Mutating a nanobody against a thioredoxin-like protein

The target is a thioredoxin-like fold domain-containing protein from Planctomycetota: MIIEIFGKQDCKLCESAKKKITHFLQKWDVKGNVQVVFRDMETEEGAAEGDFFDVFEIPSVLLKEDRDSVVARWDGQAPPSDELQRRLCA

The starting nanobody, numbered sequentially rather than by an antibody scheme: QVQLQESGGGLVQAGGSLRLSCAGSGRTSELDVWAWFRQAPGKEREFVSSIRRIGGRTVYRDSVKGRFTIARDNAANAVYLQMNSLKPEDTAVYYCAAKQLGELKDYWGQGTQVTVSS

Structure prediction before any mutation:
């Protein structure tokens, strides 16, 4: 599974979301099964991916499986920990 | 249900050109964004280009601007990627993708191999 976090460097909510997600992946011992990717929307690649996935707010967090199939997303917020746990640890 | 199928990949020398095609079947008329992504072995997938159904707005990864052109054929429910001035770093499996805006479901093809030899 892949967690993509769309944001930018001077975004405190984006940094908080990255830290929260990283913390819970380690706490749940699923870090080896889940890749976390940050998409910096101030870069060409991050902006282009944000456009395709219709990212209008930051942070936006997309949970993906199988070749970028989006199975859940949280826009303007980090995922609630219970929702993320249910999807990653079920 | 939507299915996407890529074609047009192959082996080409650096400086050469290829044209990729992505044909859609099923309920493709409601797909709002069509895109190409690529993935080289051992690397993350990366965005290449996209085109909007309405308005025709195109977006390109900076490293392919001026070399690649995306176009959509509404009548054929198909999207094309014209790749000119190819470089070895363009070597990857190229994937067609599409989605309806506001929906979680994305549709992906199986990929087509592009190999650029020096």
């Amino acid at each position: 599974m892949i967690i993509e976090i769309f944001g930018k460097q001077d975004c405190k909510l984006c940094e908080s979301a990255k830290k929260k997600i990283t913390h819970f992946l380690q706490k749940w011992d699923v870090k080896g099964n889940v890749q976390v990717v940050f998409r910096d929307m101030e870069t060409e690649e991050g902006a282009a991916e944000g456009d395709f996935f219709d990212v209008f707010e930051i942070p936006s967090v997309l949970l993906k499986e199988d070749r970028d199939s989006v199975v859940a997303r949280w826009d303007g917020q980090a995922p609630p920990s219970d929702e993320l746990q249910r999807r990653l640890c079920a | 249900q939507v299915q996407l199928q890529e074609s047009g990949g192959g082996l080409v020398q650096a400086g050469g050109s290829l044209r990729l095609s992505c044909a859609g079947s099923g309920r493709t008329s409601e797909l709002d964004v069509w895109a190409w992504f690529r993935q080289a072995p051992g690397k993350e997938r990366e965005f290449v280009s996209s085109i909007r159904r309405i308005g025709g707005r195109t977006v390109y990864r900076d490293s392919v601007k001026g070399r690649f052109t995306i176009a959509r054929d509404n009548a054929a429910n198909a999207v094309y990627l014209q790749m000119n001035s190819l470089k070895p770093e363009d070597t990857a499996v190229y994937y067609c993708a599409a989605k309806q805006l506001g929906e979680l479901k994305d549709y992906w093809g199986q990929g087509t191999q592009v190999t650029v030899s020096s």

Every structure and every effect on binding described here comes from computation, and none has been measured.

With the starting nanobody as the template, what do R57N in CDR2 and K99W in CDR3 do together? They are predicted to be very harmful. In the template, R57 forms a salt bridge with target D51 and K99 lies against target F52. The mutant cannot be placed reliably on the target. Losing the charge pair or crowding F52 could be responsible, but the two effects cannot be separated.

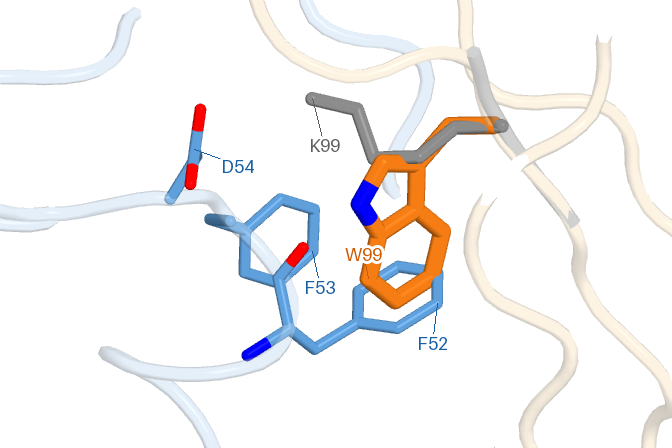
K99W near target F52, F53 and D54, with the variant laid onto the template's pose, the old side chain in gray, the new one in orange and target residues in blue. In every panel, a dashed line is a polar contact in that particular model; only those that persist from model to model count as bonds in the text.

How does V33Y in CDR1 fare? It comes out behind in the prediction. The binder's valine rests against target F52, whereas the tyrosine design has no dependable pose. Aromatic rings often pair well, but this spot may lack room for another one.

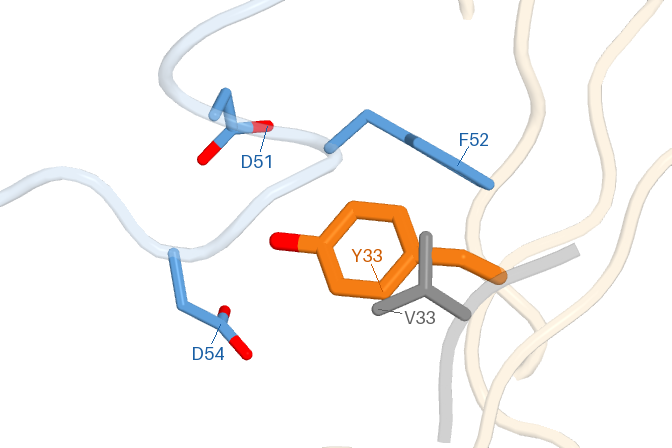
V33Y beside target D51, F52 and D54.

What follows from D106M in CDR3? The mutation is predicted to be harmless but no improvement, so the template stays. Aspartate only grazes target F53, D68 and V70, while methionine settles against F52, F53 and V70. Meanwhile, binder R45 shifts toward target R67 and loses its salt bridges to target E4 and E49. The added hydrophobic contact brings no net benefit.

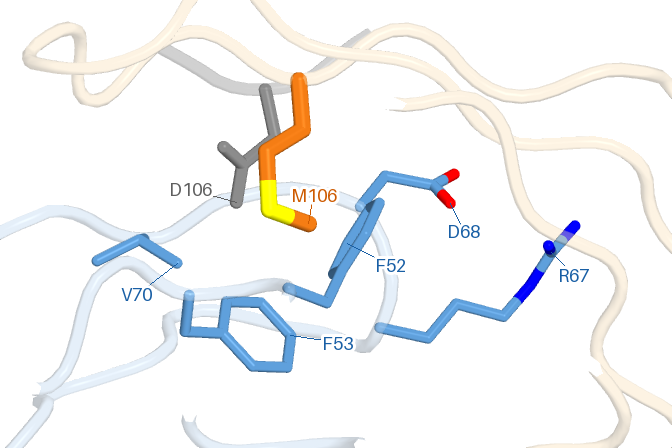
D106M among target F52, F53, R67, D68 and V70.

What if R57N is paired with K99Y? This design falls far behind in the prediction. As with tryptophan, no trustworthy pose emerges to show what replaces the contacts with target D51 and F52. Both paired designs contain R57N, so neither proves that a large ring at binder position 99 is at fault.

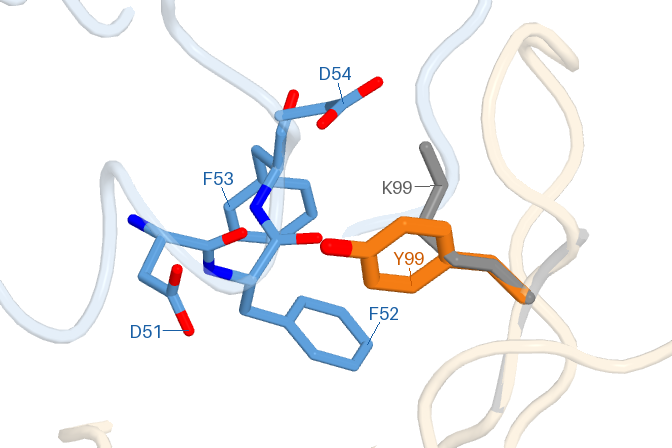
K99Y near target D51, F52, F53 and D54, with the variant laid onto the template's pose.

What is the effect of L101T in CDR3? It is predicted to be helpful, and this design becomes the template. Leucine presses against target D54, a poor chemical match between hydrocarbon and carboxylate, while threonine hardly reaches it. Binder L104 now meets target V70, and binder D106 hydrogen-bonds to the V70 backbone, although binder R45 loses its bridges to target E4 and E49. The smaller, polar residue may let the loop settle more comfortably.

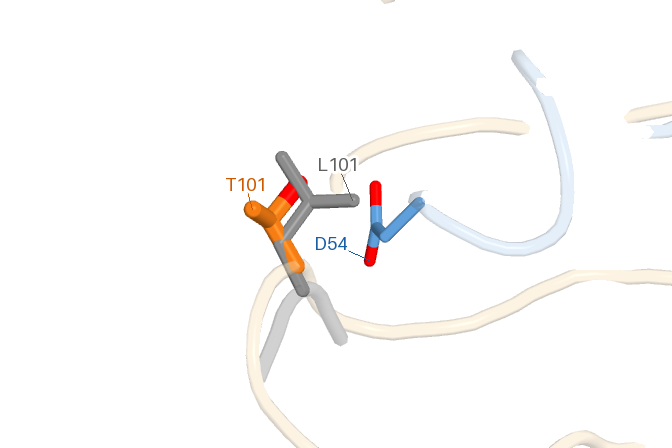
L101T next to target D54.

How does the new template respond to R52T in CDR2? The prediction puts the mutant far behind. R52 forms a salt bridge with target D51 and also hydrogen-bonds to its backbone. Threonine is uncharged and probably too short to stand in, and the design's placement becomes uncertain.

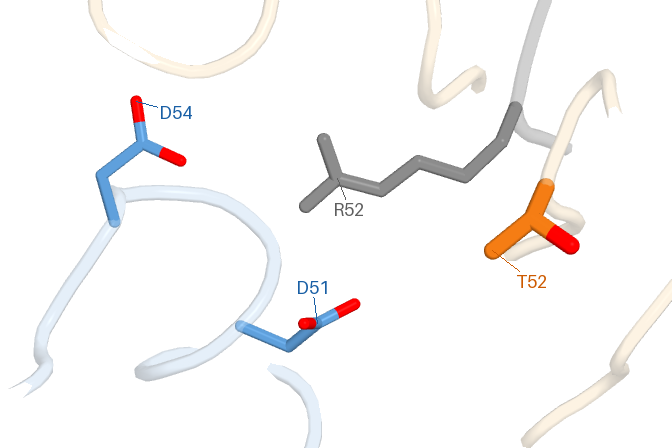
R52T with target D51 and D54.

What about R52Y together with D106G? The pair is predicted to be harmful. Tyrosine touches target D51 and hydrogen-bonds to it, but cannot supply arginine's salt bridge. Glycine gives up the hydrogen bond from binder D106 to the backbone of target V70. Either loss could account for the result.

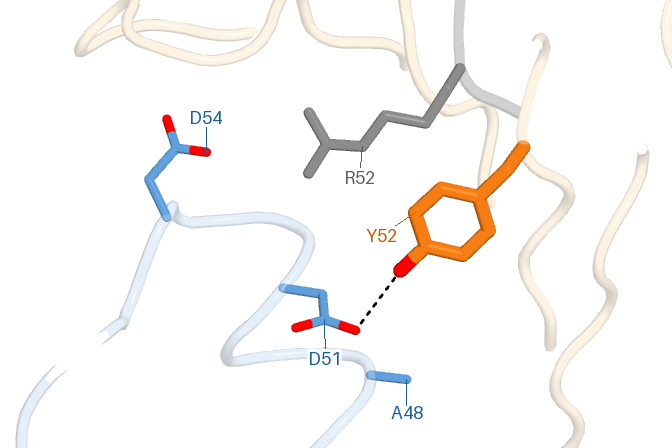
R52Y near target A48, D51 and D54.

Where does A97N, at the base of CDR3, leave the design? Far behind the template in the prediction. Alanine's methyl group sits against target F52, and the asparagine design finds no reliable pose. A larger, polar side chain is plausibly hard to bury beside that ring.

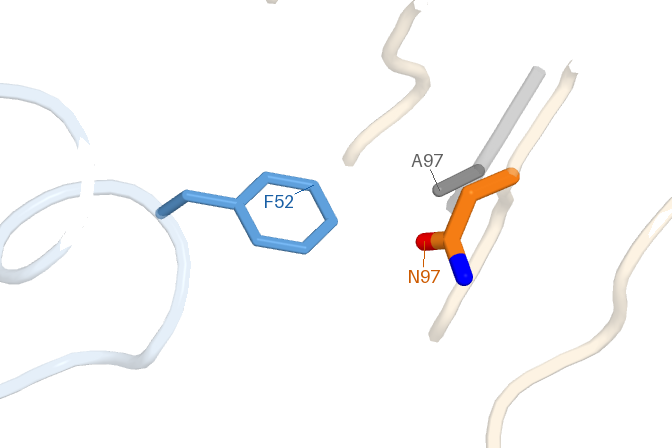
A97N beside target F52.

Does E30G in CDR1 make a difference? It comes out about level in the prediction and is not kept. Neither residue makes a lasting contact with the target. Binder R45 regains its salt bridges to target E4 and E49, but also comes near the positive target R39, and this arrangement appears to be worth little overall.

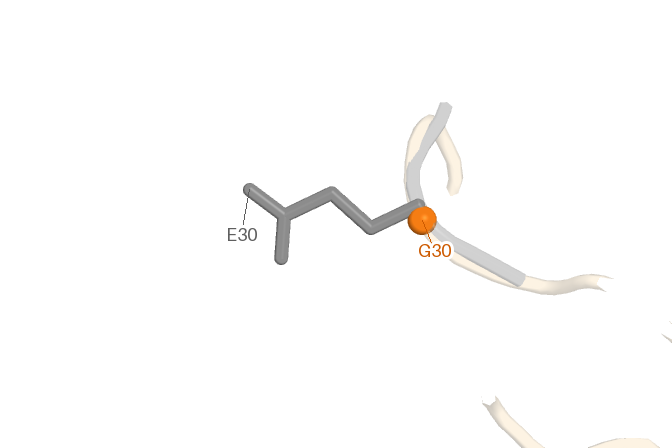
E30G, with no target residue close enough to be drawn.

What happens when CDR3 takes both T101K and D106V? The design comes out ahead in the prediction, and both mutations enter the template. Lysine, like threonine, only brushes target D54. Valine exchanges a hydrogen bond to the backbone of target V70 for contact with target F52, and binder W108 gains a hydrogen bond to the backbone of target D68. Both mutations make the binder more positive, which may suit this acidic surface, but neither can be credited alone.

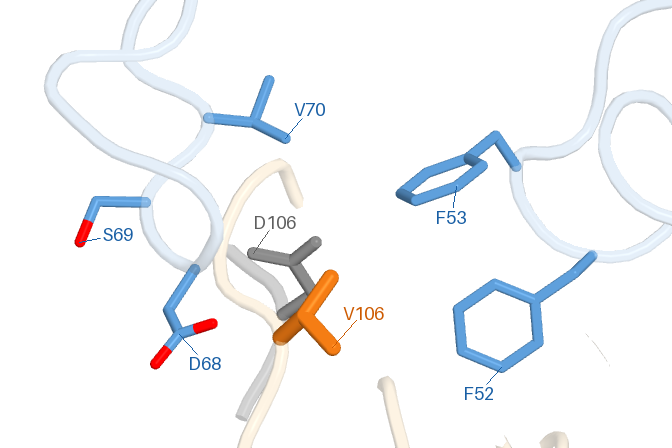
D106V among target F52, F53, D68, S69 and V70.

How does L104I, a swap between isomers in CDR3, turn out? It is predicted to be harmful. Leucine lies along the target strand at V70, V71, A72 and R73, and isoleucine keeps these contacts except for R73. Branching closer to the backbone may fit this surface less well.

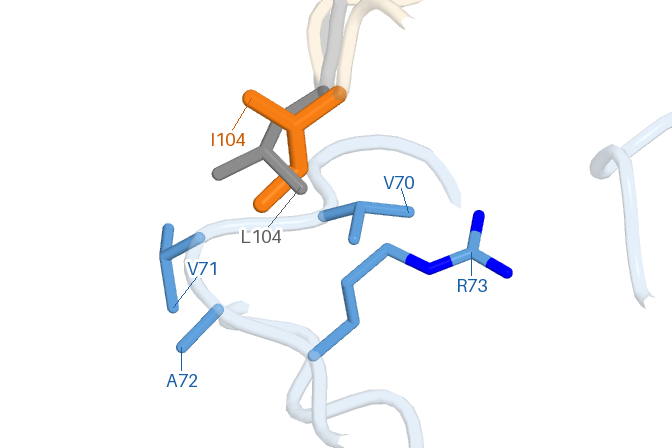
L104I along target V70, V71, A72 and R73.

What does K99H do? The mutation is predicted to be helpful and joins the template. By this stage, lysine both rests on target F52 and forms a salt bridge with target D54. Histidine gives up the bridge, stays against F52 and adds a hydrogen bond to the F52 backbone. A compact ring that can both pack and hydrogen-bond seems to be worth more here than the charge pair.

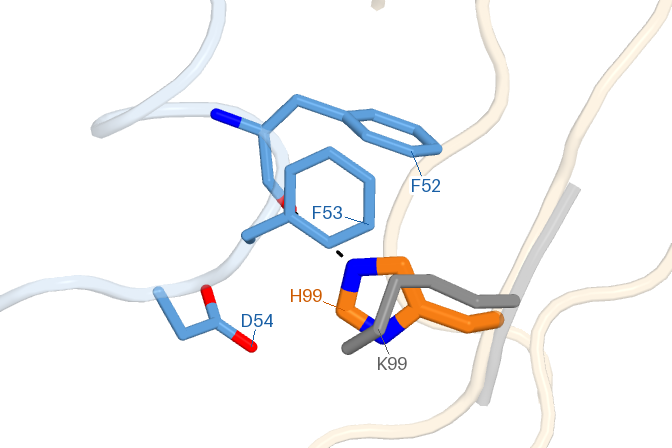
K99H with target F52, F53 and D54.

And H99I at the same position? It lands far behind in the prediction. Isoleucine still touches target F52, but its side chain cannot hydrogen-bond, and the bond from the backbone of binder F47 to target E45 also disappears. This suggests that hydrophobic contact alone is not enough at position 99.

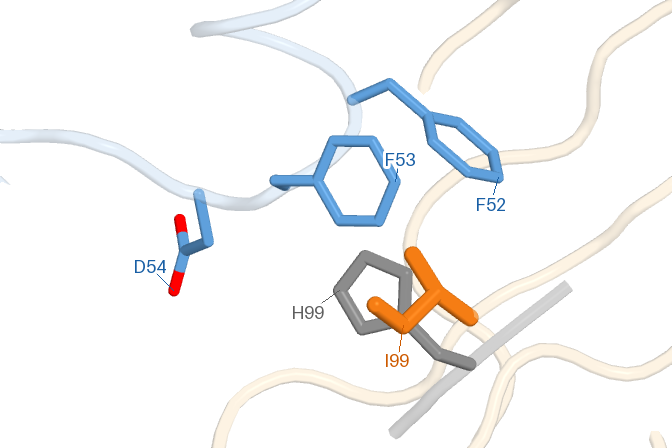
H99I with target F52, F53 and D54.

What comes of L104G? It is predicted to be very harmful. Glycine makes a backbone-to-backbone hydrogen bond with target V70, but leucine's contact with target A72 and R73 is gone. Binder Q39 and R45 also let go of target R67. The new bond apparently cannot replace the side chain, and glycine may loosen the loop as well.

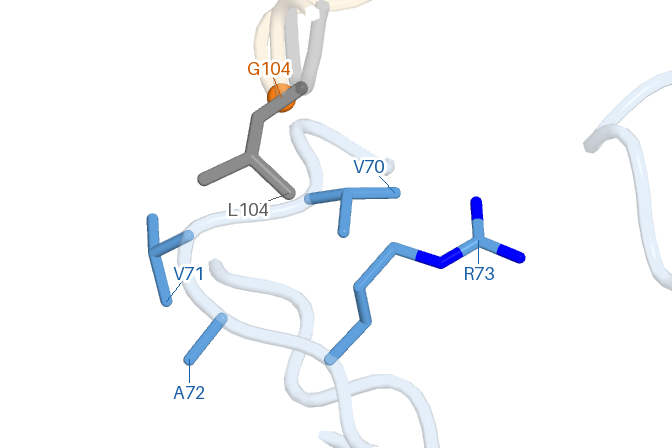
L104G along target V70, V71, A72 and R73.

How does V106L compare with the template? It comes out behind in the prediction. Valine nestles against target F52 and F53, while the longer leucine meets F53 and V70 and leaves F52. Touching F52 is unlikely to be the whole explanation, since methionine does so without benefit in an earlier template. Valine's compact shape may simply fit better.

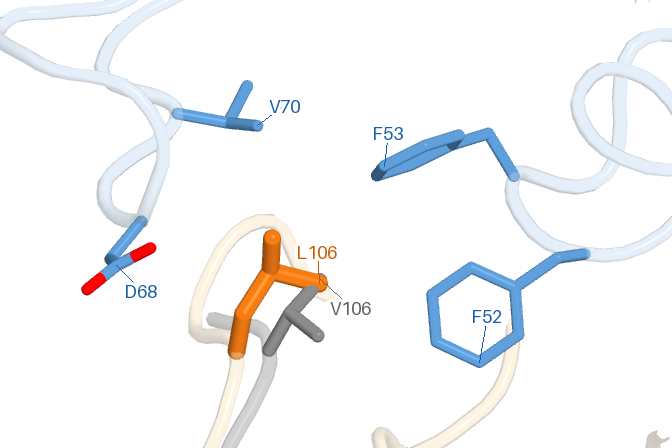
V106L among target F52, F53, D68 and V70.

What is the result of L104M? This mutation is predicted to be harmful. Methionine keeps leucine's contacts with target A72 and R73 and adds V70 and V71, while binder R45 slips off target R67. The local contacts do not explain the decline, though ordering a more flexible side chain may carry a cost.

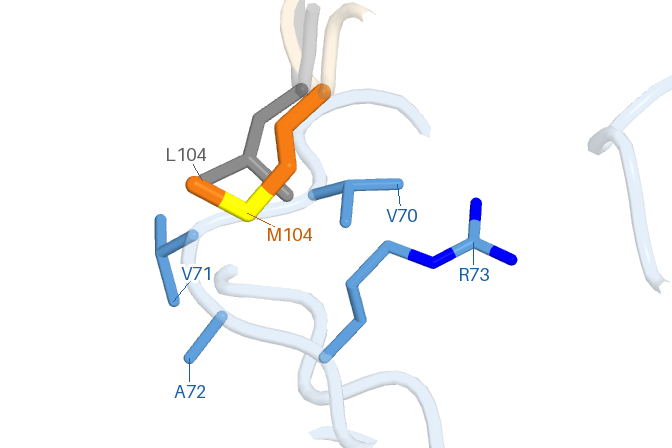
L104M along target V70, V71, A72 and R73.

How do S50G and R52Y work together in CDR2? The design finishes far behind in the prediction. Serine only skims target D51, and glycine makes no stable contact. Tyrosine again touches and hydrogen-bonds to D51, but forfeits the salt bridges that arginine now makes with target D51 and D54. The lost charge is the likelier cause, given the other designs mutated at position 52, although S50G may contribute.

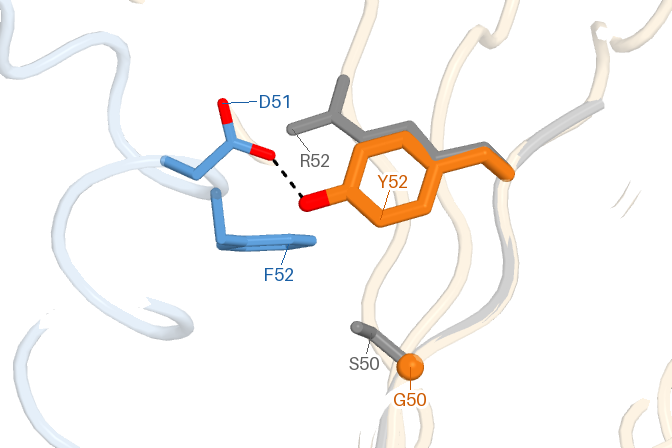
R52Y and S50G near target D51 and F52, with the old binder laid onto the new pose.

What if V33A is combined with H99K? Together they are predicted to be very harmful. Alanine still reaches target F52, with less side chain to offer. Lysine restores the salt bridge to target D54 but loses the hydrogen bond to the F52 backbone, and framework hydrogen bonds to target E44, E45 and R67 vanish too. Undoing K99H probably explains part of the drop, while the share due to V33A is unknown.

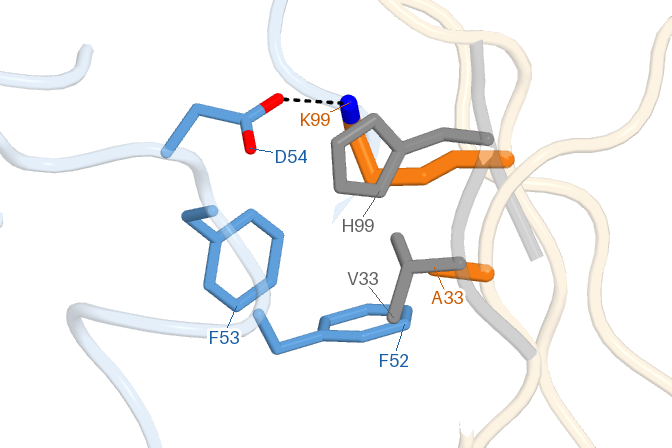
H99K and V33A near target F52, F53 and D54.

The best design overall is the template established by K99H. Relative to the start it carries K99H, L101K and D106V, all in CDR3, and it comes out far ahead in the prediction, with a confidently modelled interface.

Its sequence is: QVQLQESGGGLVQAGGSLRLSCAGSGRTSELDVWAWFRQAPGKEREFVSSIRRIGGRTVYRDSVKGRFTIARDNAANAVYLQMNSLKPEDTAVYYCAAHQKGELKVYWGQGTQVTVSS

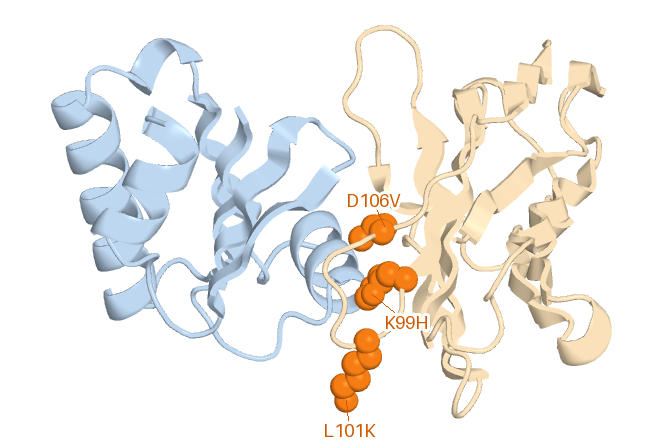
The whole final complex, with the target in pale blue, the binder in pale orange and the side chains that differ from the start as orange spheres.

Against this target, the predictions favor a binder that encloses the helical residue F52 closely and answers the nearby acids with positive charge. Binder V33, A35, F37, H99 and V106 surround that ring. Histidine is the preferred residue tried at 99, where it combines packing with a hydrogen bond to the target backbone. Compact nonpolar side chains suit positions 33 and 106, as does alanine at nearby 97.

On the acidic side, the predictions favor arginine at binder position 52, bridging to target D51 and D54. Binder R57 also pairs with D51, though its contribution is never isolated, and position 101 does well with a polar residue that stays at the edge of D54. Leucine is preferred at 104, against target A72 and R73. The unmutated framework completes the modelled interface, with binder F47, R61 and D62 along the target helix from E44 to A48, and binder Q39, R45 and W108 at target R67 and D68.

The predictions argue against removing the charge at binder position 52, putting tyrosine at 33 or asparagine at 97, relying on hydrophobic contact alone at 99, reshaping or removing the side chain at 104, and lengthening valine to leucine at 106. They favor a close fit in shape and chemistry over simply touching more of the target.